Biochemist: The target is a HIRAN domain-containing protein from Methanobrevibacter smithii, and the binder is an antibody Fv.

Target sequence: MTIVGTSFQKQVQFKEGMKLKLVKEPDNSYDKDAIVVYVGSDKVGYVANSSKTNFSKSSMASELKNLPKISYAWYLTDYFDYHIAKLKWE

Starting antibody: VH: QVQLVQSGAEVKKPGASVKVSCKASGYTFTDFAIHWVRQAPGQGLEWMGRIFAGDGVTKYAPRLQDRVTMTRDTSTSTVYMELSSLRSEDTAVYYCARQGDTGEAGLDYWGQGTTVTVSS VL: DVVMTQSPLSLPVTLGQPASISCKSSQSLQLLDLFNALNWFQQRPGQSPRRLIYEASNRDSGVPDRFSGSGSGTDFTLKISRVEAEDVGVYYCMQVLKMPGTFGQGTRLEIK

Co-folded model of the target and the binder:
């Protein structure tokens, strides 16, 4: 998944393996599929939900509807201006 | 039919500012980032930064971040690059270029370039 | 910043002969196990740059098959199998793994 909106949130130095909390935001006025991303108690962005902001090999928020309201991901790497994380599925 | 058309040549004095425009057509403007790259006479290419046209979020090269501002106008499908406190070493051709359409960080379409000359 | 080093900086070539341009990065451009984030551009005299190769080895649409890119990690090569007169210009590599994006110094290709 790709993390977006980081410029509007608390600045966090992402590092590989950093644990991220994912929280569904069904009441979001802009996107009913919105998934907020936290590091600890700090909001750091959203899961991307557009093919234009999402790294092409990542899942978008609308493709993650089966996730529970609260789930976790782990920071993987930066790719230029993309912030990439993965779900531990197994 | 993707096209990026830039504003015309500028002559400026040291200490002034310049604002170059880049008008996009032939694609959905708000879906893409636009990058700016400059080339001093007889020199190589320097990445200056980029703006995502959809949300207006910018990222700048650290060397230029104190002097460069990028904005966009979605009603005209136009990106602007403004460089302040001009110096003679800012004399260059300034290019806008579109980020690749498959979520890659490449620069697939380029504007024609805008010559900015800074002289006393 | 990632430093990109091209060699040679000047490349005179006889028409019909192969040309090879080296690009080395100060750190690996490998993105996970997916690809290398390295582009090649051509700038003909008086023109804007044109992308030739993306992800180190993928030719852009409309680029002749005499152009090929190879390499991984820190070492990359652009090859022209048979140089034509229209190939005159300056060639740049660009890394797009880390911000800020950075270019090599350019290689000027000329016909002897």
């Amino acid at each position: 998944m790709t993390i977006v909106g980081t410029s509007f949130q608390k600045q966090v130095q992402f590092k590989e393996g950093m644990k991220l909390k994912l929280v569904k935001e069904p009441d979001n006025s802009y996107d009913k599929d919105a998934i907020v991303v936290y590091v600890g108690s700090d909001k750091v962005g959203y899961v991307a939900n557009s093919s234009k902001t999402n790294f092409s090999k990542s899942s978008m928020a609308s493709e993650l509807k089966n996730l529970p309201k609260i789930s976790y991901a782990w920071y993987l790497t930066d790719y230029f201006d993309y912030h990439i994380a993965k779900l531990k599925w197994e | 039919q993707v096209q990026l058309v830039q504003s015309g040549a500028e002559v400026k004095k040291p200490g002034a500012s310049v604002k170059v425009s880049c008008k996009a057509s032939g694609y959905t403007f708000t879906d893409f980032a636009i990058h700016w790259v400059r080339q001093a006479p007889g020199q190589g290419l320097e990445w200056m930064g980029r703006i995502f046209a959809g949300d207006g979020v910018t990222k700048y090269a650290p060397r230029l971040q104190d002097r460069v501002t990028m904005t966009r106008d979605t009603s005209t499908s136009t990106v602007y690059m403004e460089l302040s406190s001009l110096r003679s070493e800012d004399t260059a051709v300034y290019y806008c270029a579109r980020q690749g359409d498959t979520g890659e960080a490449g620069l697939d379409y380029w504007g024609q370039g805008t010559t900015v000359t800074v002289s006393s | 910043d990632v430093v990109m080093t091209q060699s040679p900086l000047s490349l005179p070539v006889t028409l019909g002969q192969p040309a090879s341009i080296s690009c080395k990065s100060s750190q690996s451009l490998q993105l996970l196990d997916l690809f290398n984030a390295l582009n090649w551009f051509q700038q003909r005299p008086g023109q804007s740059p044109r992308r030739l190769i993306y992800e180190a080895s993928n030719r852009d649409s409309g680029v002749p098959d005499r152009f090929s890119g190879s390499g991984s990690g820190t070492d990359f090569t652009l090859k022209i199998s048979r140089v034509e007169a229209e190939d005159v210009g300056v060639y740049y590599c660009m890394q797009v793994l880390k911000m800020p994006g950075t270019f090599g110094q350019g290689t000027r290709l000329e016909i002897k």

Which site are we looking at?

Structural biologist: Mainly target residues S51 to K57 and L76 to I84, along with S7, F8 and Q11. Numbering is sequential along each chain, with no antibody scheme. The structures and binding effects all come from a model, and none has been measured.

Biochemist: What does heavy-chain Q99R do in CDR-H3?

Structural biologist: The starting antibody has no reliable placement, so the glutamine's contacts are unknown. Predicted binding is stronger, and this mutant becomes the parent sequence, on which further edits are made. The arginine hydrogen-bonds to target Y82, and its charge probably suits the neighbouring target D81.

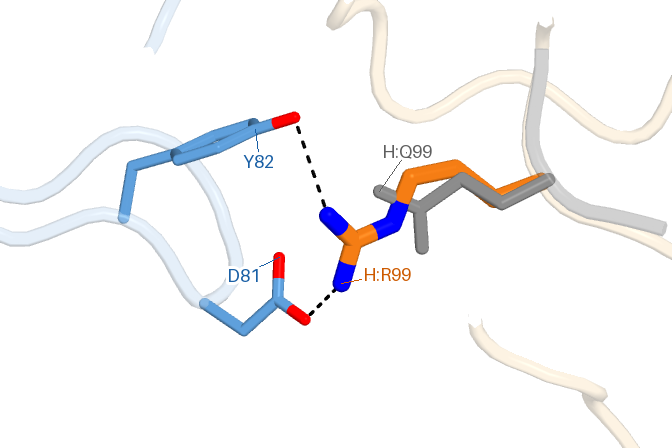
Heavy-chain Q99R beside target D81 and Y82, with the old side chain gray, the new one orange and target residues blue. Dashes in these pictures mark polar contacts in a single prediction; the text counts only contacts that most of the models share.

Biochemist: What about heavy-chain F32L and D55G with light-chain F35V?

Structural biologist: Heavy-chain F32 has no consistent contact, heavy-chain D55 rests on target F8, and light-chain F35 lies against target F55 and Y79. Predicted binding strengthens, so all three are kept. The leucine grazes target K52, the glycine backbone hydrogen-bonds to target S7, and the valine adds target K57. Heavy-chain H35 also gains a hydrogen bond to target D81. Smaller side chains may let the surfaces settle together, though no single edit can take the credit.

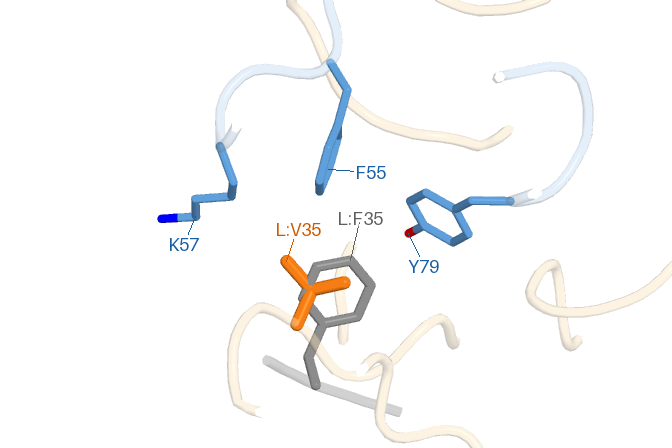
Light-chain F35V with target F55, K57 and Y79.

Biochemist: And light-chain L31F with M99L?

Structural biologist: L31, in CDR-L1, touches target F55 and Y79, while M99, in CDR-L3, touches target F80 and D81. The pair gives stronger predicted binding and joins the parent sequence. Both positions keep their partners, and the phenylalanine also reaches target T77 and I84. Better nonpolar packing at either position could be responsible.

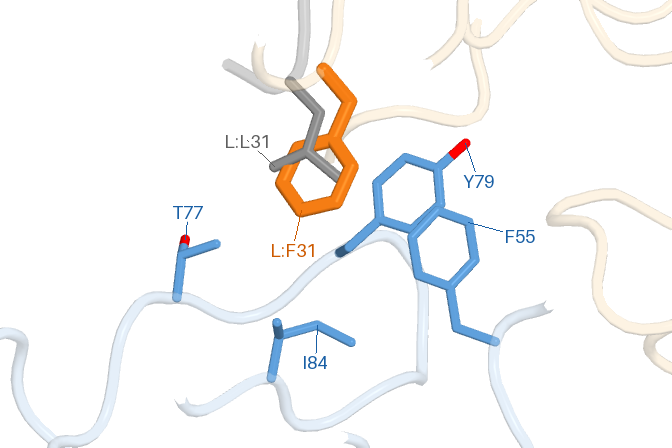
Light-chain L31F among target F55, T77, Y79 and I84.

Biochemist: How do light-chain V96L and L99R fare?

Structural biologist: Both old residues sit against target F80, and L99 also meets target D81. Predicted binding is far weaker, so neither is kept. The antibody can no longer be placed reliably. Extra bulk or a charge beside that aromatic ring may disrupt the fit.

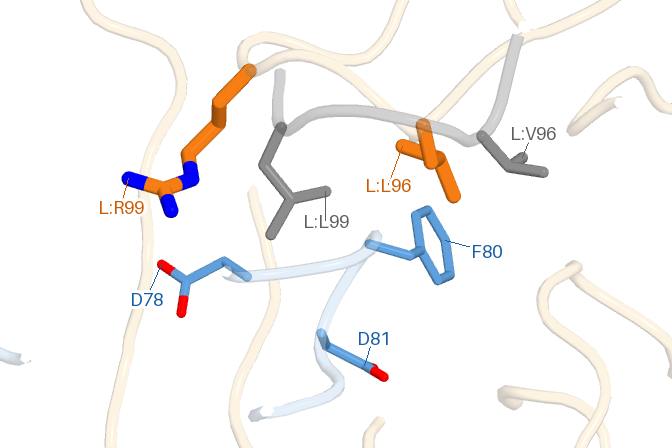
Light-chain V96L and L99R overlaid on the parent's pose, with target D78, F80 and D81.

Biochemist: What happens with heavy-chain D101P?

Structural biologist: This CDR-H3 aspartate lies against target K52 and forms a salt bridge with it. The mutant is dropped, with much weaker predicted binding and no dependable pose. Proline removes the charge, but it also restricts the backbone, which may distort the loop.

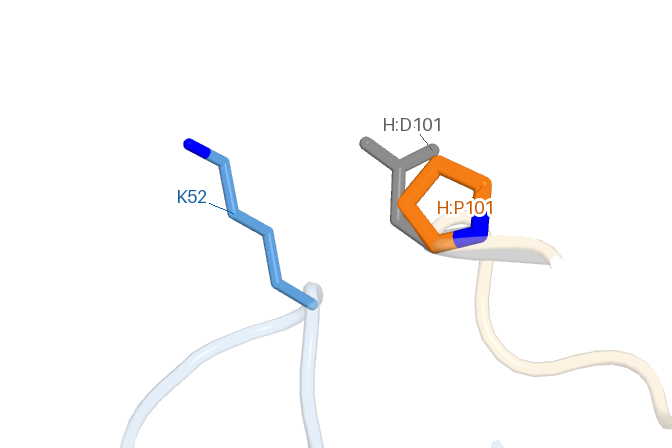
Heavy-chain D101P beside target K52.

Biochemist: And heavy-chain H35L with F52K?

Structural biologist: H35, in CDR-H1, contacts target F80 and hydrogen-bonds to target D81. F52, in CDR-H2, rests on target S7 and D81. Predicted binding weakens sharply, and the parent sequence stands. No clear pose emerges; losing the hydrogen bond, the aromatic packing or both could explain it.

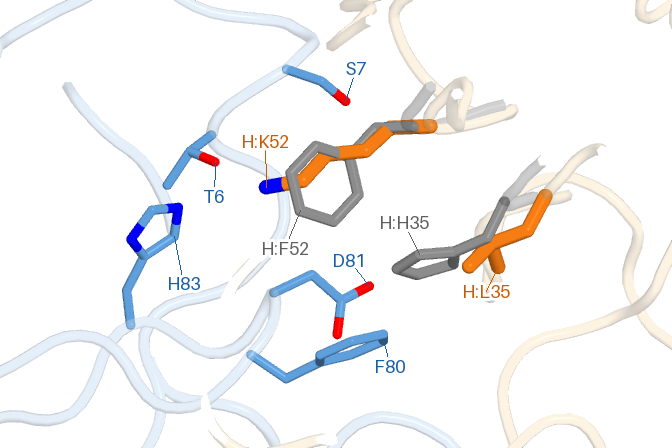
Heavy-chain H35L and F52K near target S7, F80, D81 and H83.

Biochemist: What about heavy-chain F52Q with light-chain E55Q?

Structural biologist: The phenylalanine has those same contacts, while the CDR-L2 glutamate only brushes target F55 and S56. Predicted binding is again far weaker, and both edits are discarded. Heavy-chain Q52 keeps target S7, but both it and heavy-chain H35 lose their packing against target D81. Light-chain Q55 just grazes target S56. I suspect the missing ring, although its effect is not isolated.

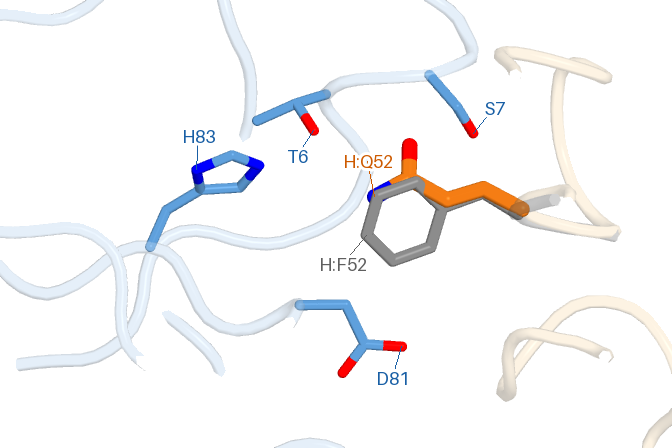
Heavy-chain F52Q with target T6, S7, D81 and H83.

Biochemist: What comes of heavy-chain G103S and E104Y with light-chain F31Y?

Structural biologist: The glycine and glutamate hydrogen-bond through their backbones to target S56 and Y82, respectively. The phenylalanine covers target F55, T77, Y79 and I84. This mutant has much weaker predicted binding and is set aside. Its placement is uncertain, but larger side chains may crowd CDR-H3 where its backbone meets the target.

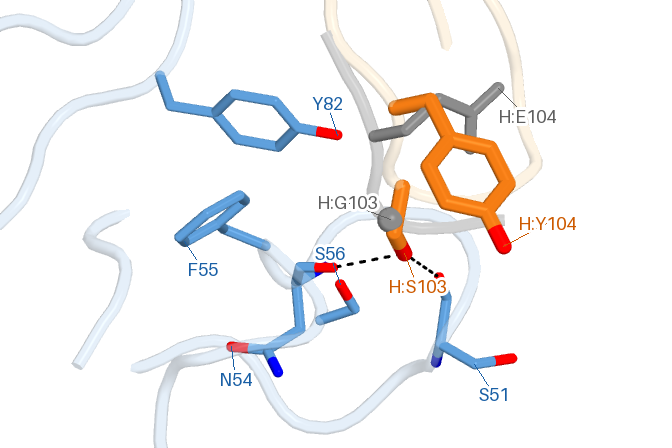
Heavy-chain G103S and E104Y near target S51, N54, F55, S56 and Y82.

Biochemist: And heavy-chain D101S with light-chain V35P?

Structural biologist: The aspartate pairs with target K52, and the valine leans on target K57. Predicted binding is weaker, so neither carries forward. The serine only skims target S51 and K52. The proline keeps target K57 and gains a backbone hydrogen bond to target Y79, but light-chain F31 loses target F55 and Y79. Either the reduced lysine contact or the rearranged CDR-L1 could be the cost.

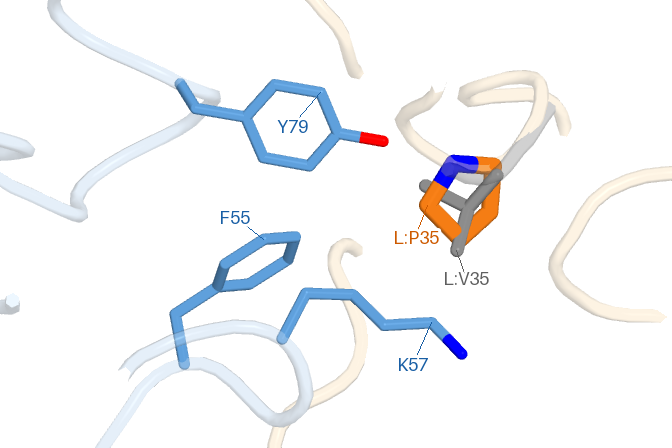
Light-chain V35P with target F55, K57 and Y79.

Biochemist: How about heavy-chain A33P with light-chain L97W?

Structural biologist: The alanine hardly reaches target D81. The leucine lies on target Y79 and shares a backbone-to-backbone hydrogen bond with target F80. Predicted binding becomes stronger, making this the parent sequence. The proline now presses against target D81, and the tryptophan preserves both of the leucine's interactions. Closer packing by the proline or a broader ring against the tyrosine may help.

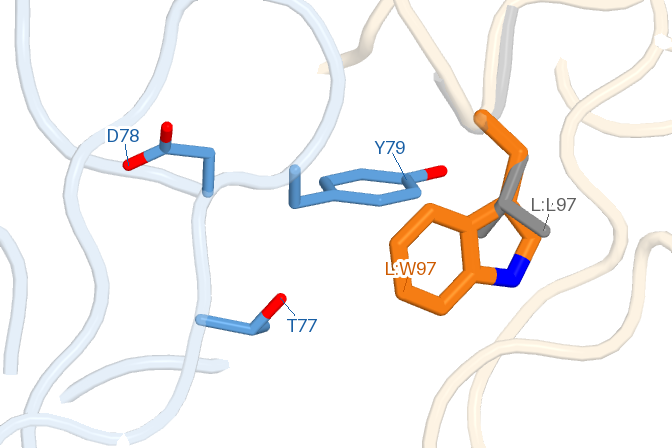
Light-chain L97W beside target T77, D78 and Y79.

Biochemist: What do heavy-chain G54T and G103T do?

Structural biologist: G54, in CDR-H2, lightly touches target S7 and F8, while G103 makes its backbone hydrogen bonds to target S56. The result is far weaker predicted binding, and both glycines stay. There is no trustworthy pose to inspect. Branched threonine may not fit the space or backbone shape that glycine allows.

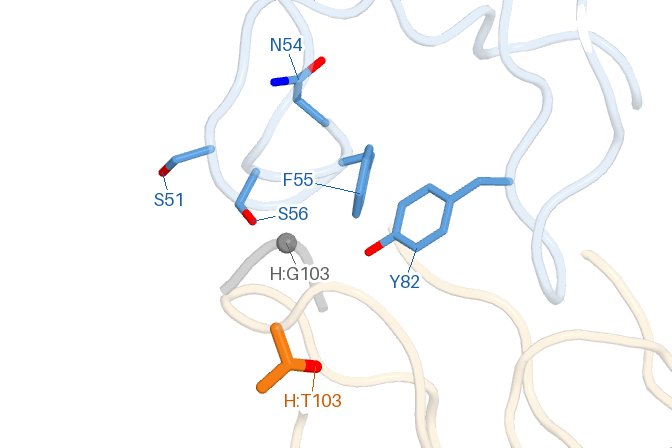
Heavy-chain G103T overlaid on the parent's pose, with target S51, N54, F55, S56 and Y82.

Biochemist: And heavy-chain E104Q with D108L?

Structural biologist: E104 bonds through its backbone to target Y82, and D108, also in CDR-H3, has no lasting contact. Predicted binding is stronger, and both enter the parent sequence. The glutamine retains that bond and adds one to target S56, which may help. The leucine still has no steady partner, so contacts cannot explain any contribution from it. Heavy-chain D101 loses its salt bridge to target K52, suggesting that bridge is dispensable.

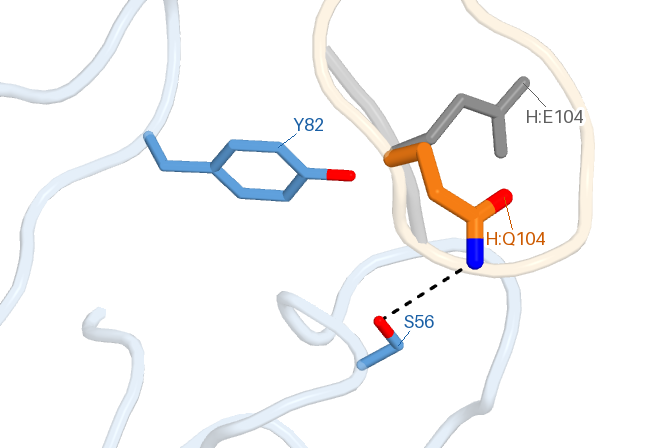
Heavy-chain E104Q with target S56 and Y82.

Biochemist: What about light-chain V96T with L99M?

Structural biologist: Both old side chains rest on target F80. Predicted binding weakens, leaving the parent sequence unchanged. The replacements still touch that ring, and the methionine adds target D81. However, heavy-chain H35 and R99 lose packing against target D81, and heavy-chain L107 loses target F80. These modest edits seem to disturb the adjoining heavy-chain fit.

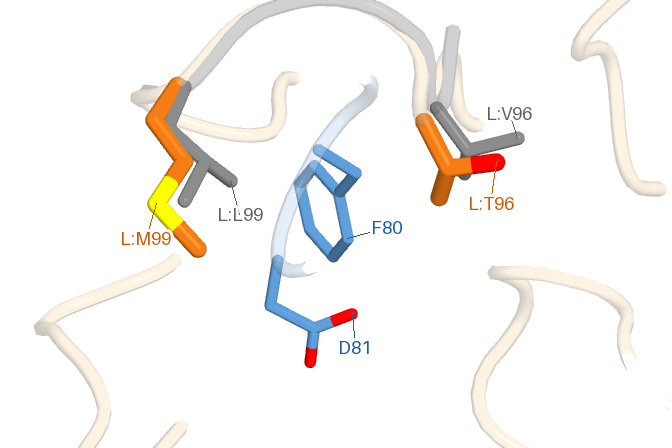
Light-chain V96T and L99M beside target F80 and D81.

Biochemist: How do heavy-chain R99D and Q104E fare with light-chain F31H?

Structural biologist: The arginine now lies against target F80, D81 and Y82, with a salt bridge to the aspartate and a hydrogen bond to the tyrosine. The glutamine bonds to target S56 and Y82, and the phenylalanine contacts target F55, T77 and Y79. Predicted binding is much weaker, and none is kept. Heavy-chain D99 puts a negative charge near target D81, heavy-chain E104 loses both hydrogen bonds, and light-chain H31 merely brushes target Y79. Charge repulsion is a likely contributor.

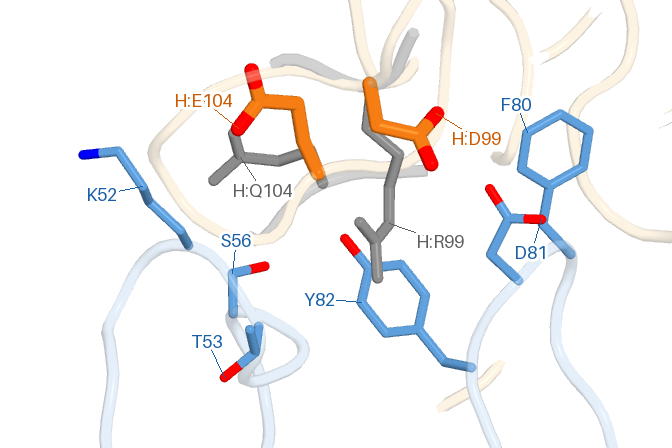
Heavy-chain R99D and Q104E near target S56, F80, D81 and Y82.

Biochemist: And light-chain F31L alone?

Structural biologist: The ring sits on target F55, T77 and Y79. Predicted binding is about the same, and the parent sequence keeps phenylalanine. Leucine holds target F55 and Y79, while light-chain K98 gains hydrogen bonds to target T77 and the target D78 backbone, perhaps compensating. The ring seems unnecessary here, so the earlier gain from light-chain L31F with M99L need not have come from it.

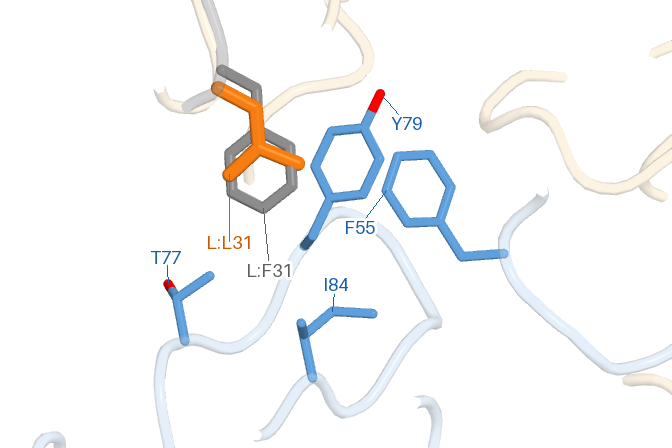
Light-chain F31L among target F55, T77, Y79 and I84.

Biochemist: Which design is best overall?

Structural biologist: The one with heavy-chain F32L, A33P, D55G, Q99R, E104Q and D108L, plus light-chain L31F, F35V, L97W and M99L. Its predicted binding is far stronger than the starting antibody's, and its interface is modelled with confidence.

Final antibody: VH: QVQLVQSGAEVKKPGASVKVSCKASGYTFTDLPIHWVRQAPGQGLEWMGRIFAGGGVTKYAPRLQDRVTMTRDTSTSTVYMELSSLRSEDTAVYYCARRGDTGQAGLLYWGQGTTVTVSS VL: DVVMTQSPLSLPVTLGQPASISCKSSQSLQFLDLVNALNWFQQRPGQSPRRLIYEASNRDSGVPDRFSGSGSGTDFTLKISRVEAEDVGVYYCMQVWKLPGTFGQGTRLEIK

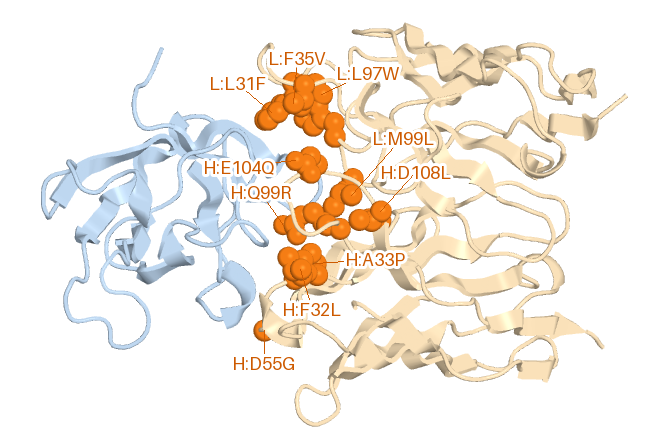
The final complex, with the target pale blue, the antibody pale orange and side chains that differ from the start as orange spheres.

Biochemist: So what does this target want from a binder?

Structural biologist: The predictions favor a close fit around target Y79 to Y82. Target D81 suits a positive arginine at heavy-chain 99, the only edit to help on its own, supported by hydrogen-bonding heavy-chain H35 and aromatic heavy-chain F52. Target F80 suits nonpolar light-chain V96 and L99 and heavy-chain L107. Target Y79 takes light-chain W97 and either phenylalanine or leucine at light-chain 31. Near target S56, the favored residues are tiny heavy-chain G103 and neutral, polar heavy-chain Q104.

They argue against an acid facing target D81, proline at heavy-chain 101, larger residues at heavy-chain 103, polar replacements for heavy-chain F52, and added bulk or polarity at light-chain 96 and 99. Apart from the proline, those warnings rest on combined edits, so each is an inference.